Client: What is the target, and where does the binder sit?

Consultant: It is the HopJ type III effector protein, possibly a single domain of it. The binder, a nanobody, covers a largely hydrophobic patch of helices and adjoining loops. All structures and binding effects here are computed, not measured, and may be mistaken.

Client: These are the sequences, each numbered sequentially, without an antibody numbering scheme.

Target: MAQALLEQLKNGQAKFADVMSYIEQHYTHTPTAFQNGAQHNASTENQGSAKVFSFAQLNGLNPEDTLALFAEHYAVVLATPESTDHQNIRQFMQHGWQGIKFEGQALAAK

Starting nanobody: QVQLQESGGGLVQAGGSLRLSCAASGINFGFFTTAWYRQTPGKQRERIAIIDSEGRTDYVDSVKGRFTISRDDAKNTMYLQMNSLIPEDTAVYYCNLEIKFGGIKVDFWGRGTQVTVSS

This is the structural model for those sequences.
Amino acid sequence: MAQALLEQLKNGQAKFADVMSYIEQHYTHTPTAFQNGAQHNASTENQGSAKVFSFAQLNGLNPEDTLALFAEHYAVVLATPESTDHQNIRQFMQHGWQGIKFEGQALAAK
Amino acid sequence: QVQLQESGGGLVQAGGSLRLSCAASGINFGFFTTAWYRQTPGKQRERIAIIDSEGRTDYVDSVKGRFTISRDDAKNTMYLQMNSLIPEDTAVYYCNLEIKFGGIKVDFWGRGTQVTVSS
């Protein structure tokens, strides 16, 4: 259940690999290009982010819960506000869903 | 880069009103909990009003009924409407955005704006 995973993430008890495993267990992923604010992601790039954003949209998660799915990577972004790594996280913190546009369907339910 | 900038402070007579603004860049206010703090010299910074991502608000007793926190998501700006001001409200007012996740706490602060209430 996605809510239990979110609570574990917020408590620091789950990792990004757990999120990826959960999504891959329930969905079939098709590499898909998407725009996220200023960050363009080709279908060969950042497909972990594609999975997170597509999963969050399909499950109606608010922006803060969506960010929590990035797990330890979100924690790194929070600890390094002046850095430019993890652009998909930083762009989403600024633009939210209005900055997200997929060129196709990244996830399909099994 | 996250930046918060307050404006709208100044000198006002007791009984008067001011509206403070806090504009954000590099982060969306509406995704997180934000607050107004104030500080007088020699005292610790005090949180006086808070607004969460769902728009729910809370206040300390000393400002309830006189101050109203609000947010304009389209402008990415938070406000503090201050009515019925008294000399005890004289302070530097700061806007704040706090994020807690996975045992990490991050605070973003504005530079502050002075409010002076004369009797």

What is your verdict on N28H/F32I in CDR1: tighter, looser or the same?

Consultant: Much looser, by prediction. The binder's His28 keeps the backbone hydrogen bond to target Met93, but Ile32 loses the packing Phe32 had against target Glu64 and Leu67. The shorter, branched side chain may not reach, though either change could be responsible.

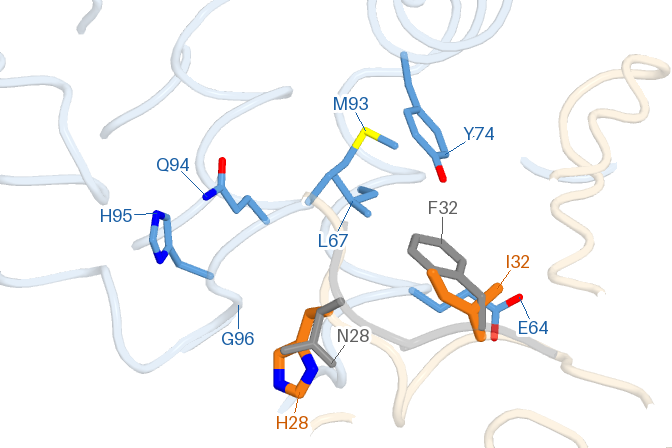
N28H/F32I near target Glu64, Leu67 and Met93, with old side chains gray, new ones orange and target residues blue. Throughout, dashed lines are the polar contacts of just the one model drawn; a bond that most other predictions lack is treated as absent in the text.

Client: Does F31M/V106R retain, exceed or fall short of the binding of the parent, our best design so far?

Consultant: It is predicted to retain it, so the parent stays. In CDR1, Phe31 lies against target Pro63, Met93, His95 and Gly96. Flexible, hydrophobic Met31 fills much the same space, trading His95 for Leu67 and Phe92. In CDR3, Arg106 keeps valine's contact with target Leu78 and adds a hydrogen bond to its backbone, without net benefit.

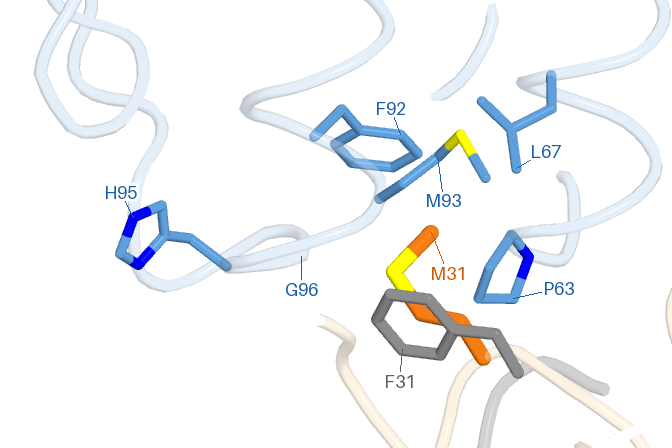
F31M among target Pro63, Leu67, Phe92 and Met93.

Client: How would you rate G26N/F101W?

Consultant: Very unfavourable; predicted binding drops sharply. In CDR3, Phe101 nestles among target Leu9, Lys10, Ala68, Ala71, Tyr74, Ala75 and Leu78, whereas Gly26 only grazes target Gln94. Tryptophan may be too bulky for that pocket, but the variant has no reliable pose, so this is conjecture.

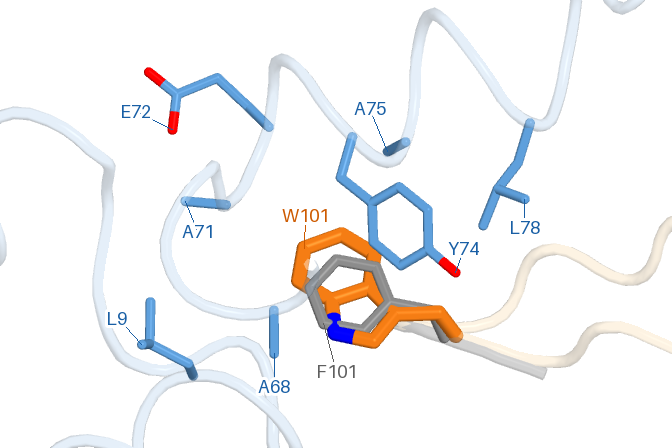
F101W with target Leu9, Ala71, Tyr74 and Leu78.

Client: Is G26I/F31P tighter, looser or unchanged?

Consultant: Far looser in the model. Ile26 stays peripheral, while Pro31 gives up phenylalanine's contacts and rests only on target Glu64. Proline is short and restricts the backbone, which plausibly costs CDR1 its anchor.

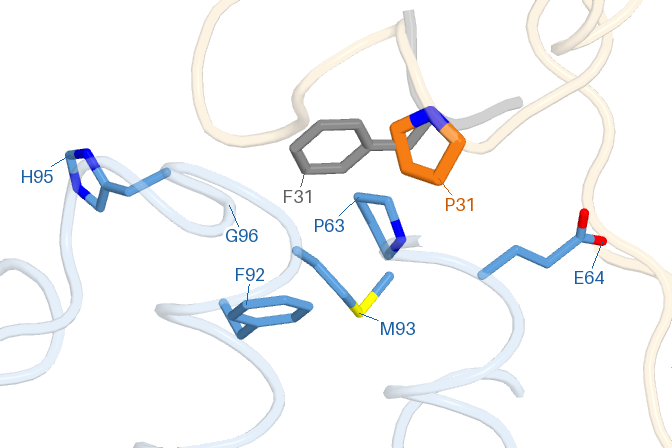
F31P near target Pro63, Glu64 and Met93.

Client: How does F29S compare with the parent?

Consultant: It is expected to fall short. Neither Phe29 nor Ser29 has a steady target contact, yet the nanobody docks differently. Contacts do not explain this; perhaps the ring supports CDR1's shape.

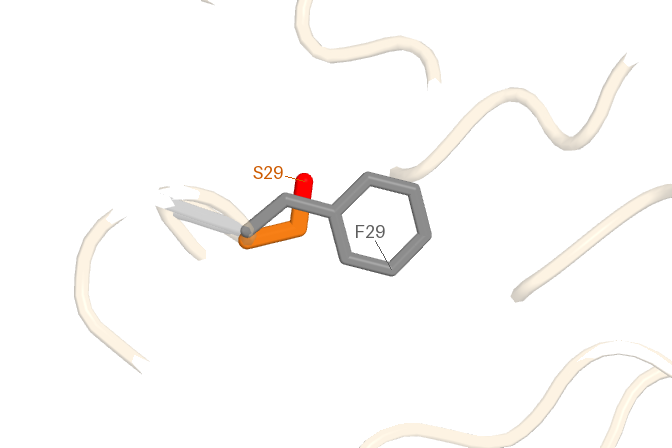
F29S, with the old binder laid onto the new pose and no target residue close enough to draw.

Client: What verdict does F31V get?

Consultant: Strongly unfavourable, with much weaker predicted binding. Val31 touches target Pro63 and Leu67 but misses Met93, His95 and Gly96, and the binder's neighbouring Phe32 loses its packing too. This lone change suggests that being hydrophobic is insufficient here without reach.

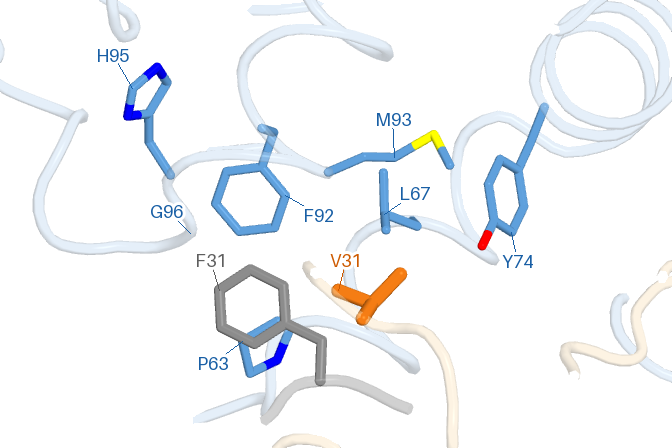
F31V beside target Pro63, Leu67 and Met93.

Client: Tighter, looser or the same for F31I/F32L?

Consultant: Looser, the prediction says. Ile31 meets target Pro63, Leu67 and Met93, but Leu32 finds no stable partner. The binder's Ser53 gains a hydrogen bond to target Glu64, while its Gly102 loses the backbone bond to target Lys10. These smaller side chains seem to seat the loops less well than the rings.

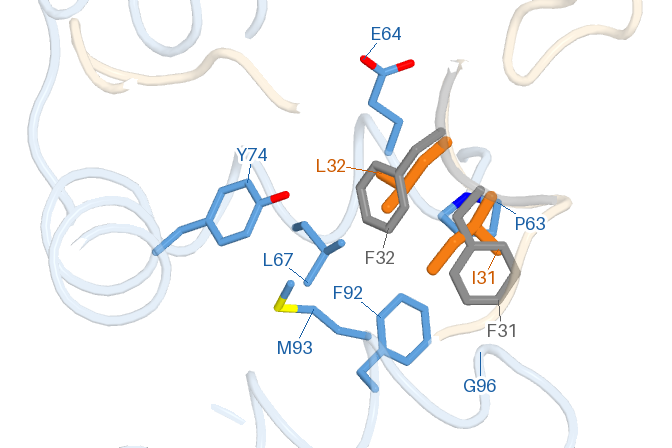
F31I/F32L near target Pro63, Glu64, Leu67 and Met93.

Client: Does F31N/F108L match, beat or trail the parent?

Consultant: It trails far behind in predicted binding. Small, polar Asn31 merely brushes target Glu64, and in CDR3, Leu108 drops phenylalanine's contact with target Pro81. Given the valine result, I suspect position 31 more.

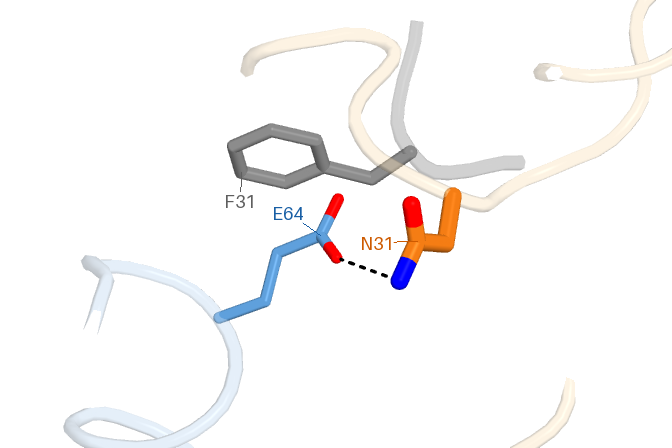
F31N near target Glu64, with the old binder laid onto the new pose.

Client: Your assessment of I104L/F108Q, both in CDR3?

Consultant: Neutral; computed binding is flat, and the parent stays. Ile104 only skims target Ala75, whereas Leu104 packs against target Leu78. Gln108 loses target Pro81, and the binder's Gln1 gains a hydrogen bond to target Glu82. Gains and losses may cancel.

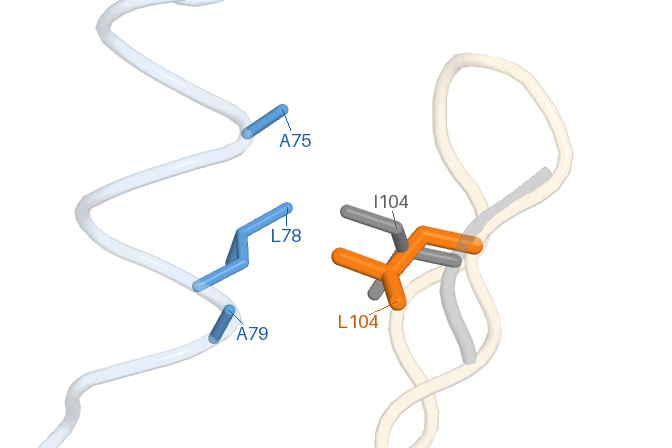
I104L beside target Ala75, Leu78 and Ala79.

Client: Does G26D tighten binding, loosen it or leave it alone?

Consultant: Predicted binding is about the same, and the change is not kept. Asp26, like glycine, hardly meets target Gln94, so the charge probably stays exposed to water.

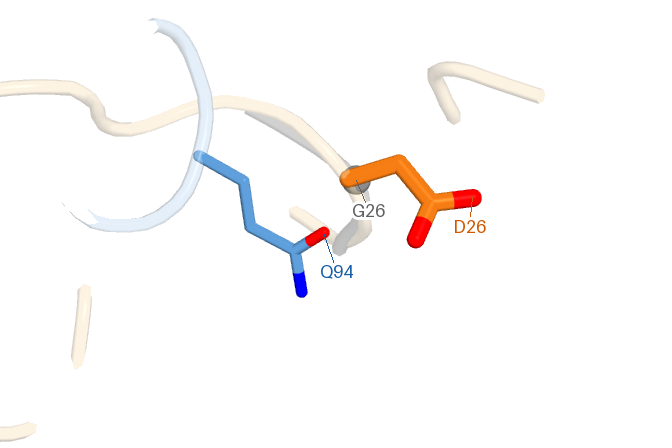
G26D near target Gln94.

Client: Where does F32S/F101Y stand against the parent?

Consultant: Below it, as modelled. Ser32 loses target Glu64 and Leu67, while Tyr101 stays in the pocket but loses target Lys10 and Leu78. The pose shifts, pulling CDR1 off target Met93. Both the missing ring and the added hydroxyl could contribute.

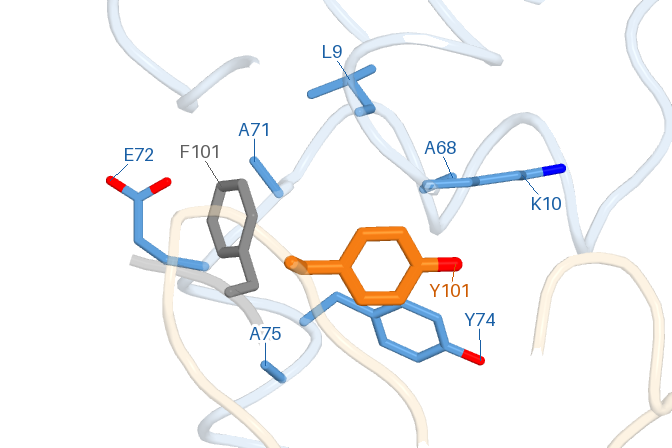
F101Y among target Leu9, Ala68 and Tyr74, with the old binder laid onto the new pose.

Client: What is the verdict on I104L/K105V?

Consultant: Favourable; predicted binding goes up, and this becomes the parent. Leu104 again reaches target Leu78, while position 105 has no lasting target contact as lysine or valine. Valine may steady CDR3, since it favours an extended backbone. Leu104 also appeared in a neutral step, so neither change can claim the gain alone.

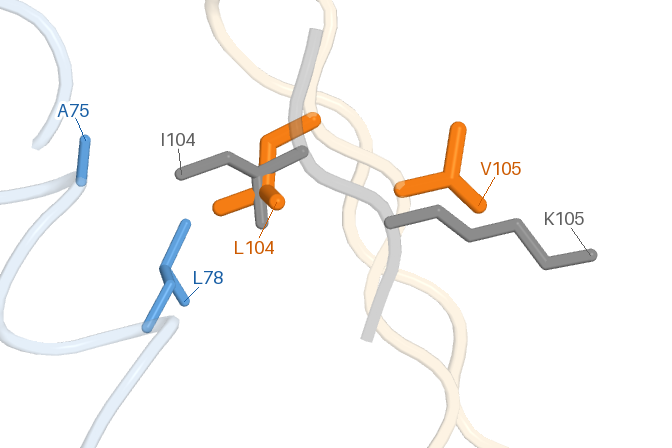
I104L/K105V near target Ala75 and Leu78.

Client: Would F101Y/G102H be tighter, looser or similar?

Consultant: Much looser, according to the model. Tyr101 forms a hydrogen bond to the backbone of target Ala68 but loses Leu9 and Lys10. His102 swaps glycine's bond to target Lys10 for one to the Leu9 backbone, and touches Gly12. The pocket may dislike a hydroxyl, although tyrosine never appears alone.

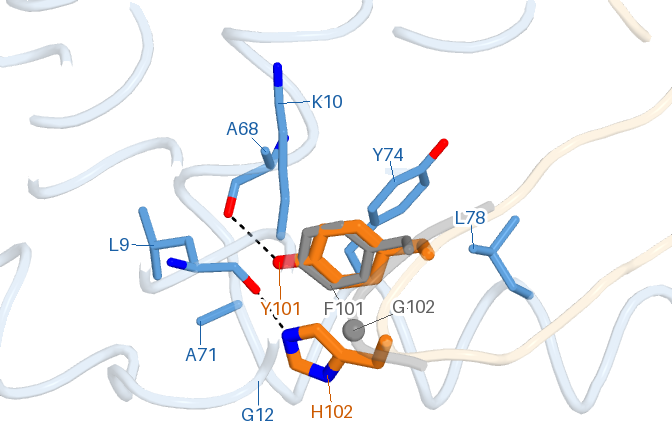
F101Y/G102H among target Leu9, Lys10, Gly12 and Ala68.

Client: Does N28V/T33P retain, exceed or fall below the parent's binding?

Consultant: It is predicted to exceed it, and both changes are carried forward. Val28 keeps the backbone bond to target Met93 and adds packing against His95, while the binder's Phe31 trades target His95 for Phe92. Pro33 only grazes target Glu64, which threonine did not steadily touch, but it may stiffen CDR1. Their contributions cannot be separated.

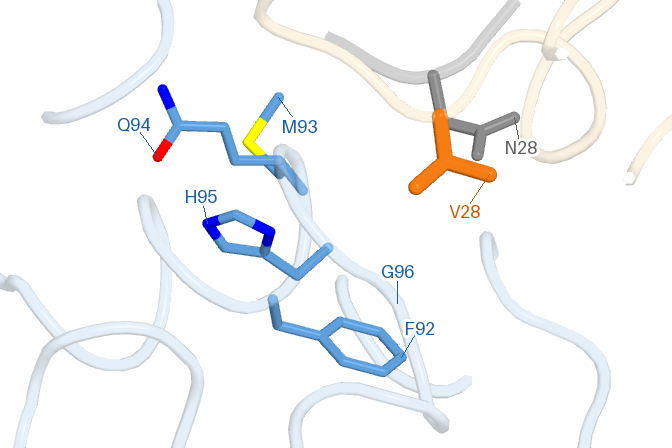
N28V beside target Met93, Gln94 and His95.

Client: How do you judge F32M/E54T?

Consultant: Very unfavourable; expected binding falls steeply. Met32 keeps target Glu64 but loses Leu67. In CDR2, Thr54 gives up glutamate's faint touch on target Asn62. Every variant replacing Phe32 misses its Leu67 contact, which suggests the ring matters, though each includes another change.

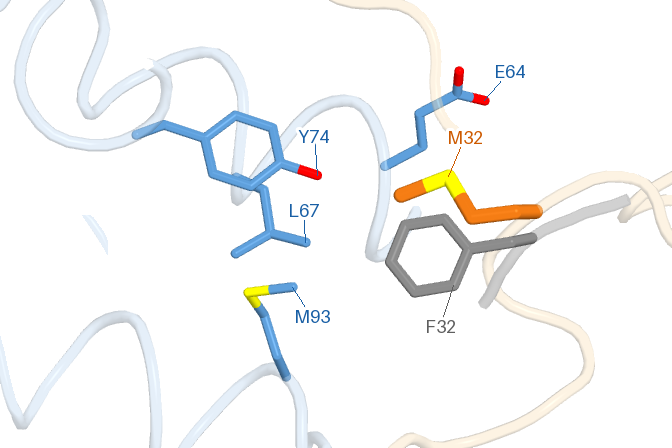
F32M near target Glu64 and Leu67.

Client: Is F101V tighter, looser or level?

Consultant: Far looser, by prediction. Of the target's pocket residues, Val101 touches only Tyr74 and Ala75, and the binder's Val28 also loses its bond to target Met93. Valine probably leaves the pocket underfilled, unsettling the wider interface.

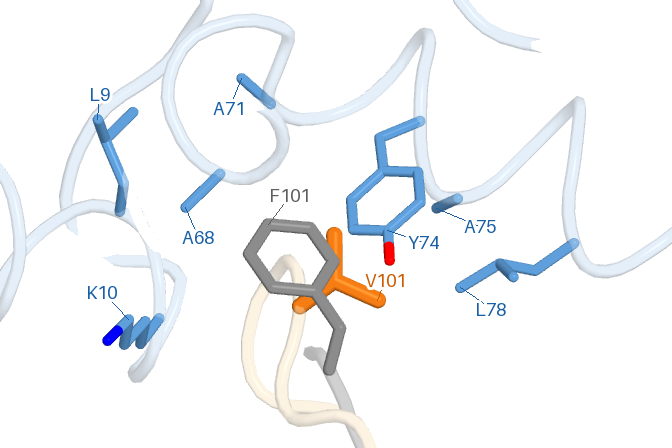
F101V among target Leu9, Tyr74, Ala75 and Leu78.

Client: And how does G102R measure up to the parent?

Consultant: It exceeds it in predicted binding and is kept. Glycine's backbone bond to target Lys10 gives way to hydrogen bonds with the backbones of target Leu9 and Ala14, plus packing against Gly12 and Ala71. Arginine's length and hydrogen-bond donors seem to suit this rim. Histidine also reached Leu9, but not Ala14, and came paired with Tyr101.

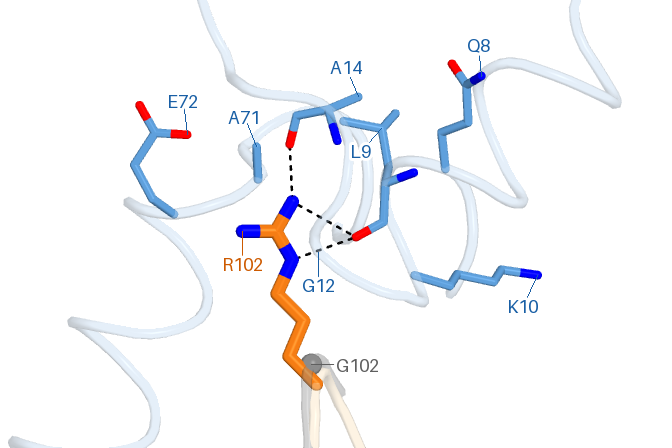
G102R with target Leu9, Gly12, Ala14 and Ala71.

Client: Which design is best overall?

Consultant: The one carrying N28V/T33P/G102R/I104L/K105V. It is predicted to bind far better than the start, with a confidently modelled interface.

Final nanobody: QVQLQESGGGLVQAGGSLRLSCAASGIVFGFFPTAWYRQTPGKQRERIAIIDSEGRTDYVDSVKGRFTISRDDAKNTMYLQMNSLIPEDTAVYYCNLEIKFRGLVVDFWGRGTQVTVSS

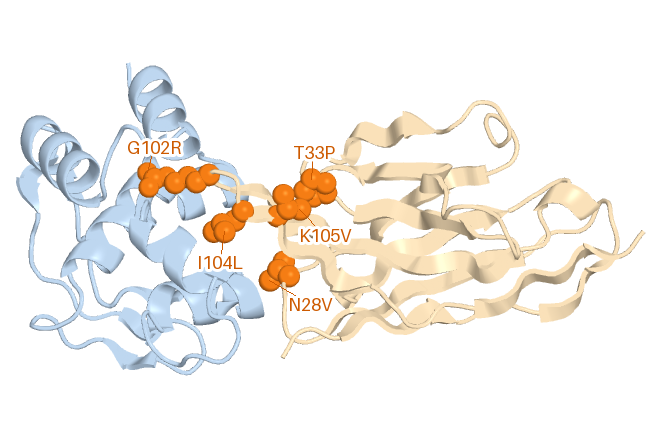
The final complex, with the target pale blue, the binder pale orange and side chains differing from the start as orange spheres.

Client: So what does this target want from a binder?

Consultant: The predictions favour a hydrophobic anchor in each of CDR1 and CDR3. Phe101 fills the pocket between target Leu9, Tyr74 and Leu78. Phe31 covers target Pro63, Phe92 and Met93, where methionine may also serve, and neighbouring Phe32 lies on target Glu64 and Leu67.

Around those anchors, they favour Arg102 donating hydrogen bonds to the target backbone, and aliphatic Ile99, Leu104 and Val106 along target Ala75 and Leu78. Val28 with Pro33, and Leu104 with Val105, are supported as pairs.

They argue against short or polar side chains at binder position 31, against replacing Phe32 or Phe101, and against shrinking Phe29 to serine despite its lack of target contact. New hydrogen bonds do not appear to make up for a disturbed anchor.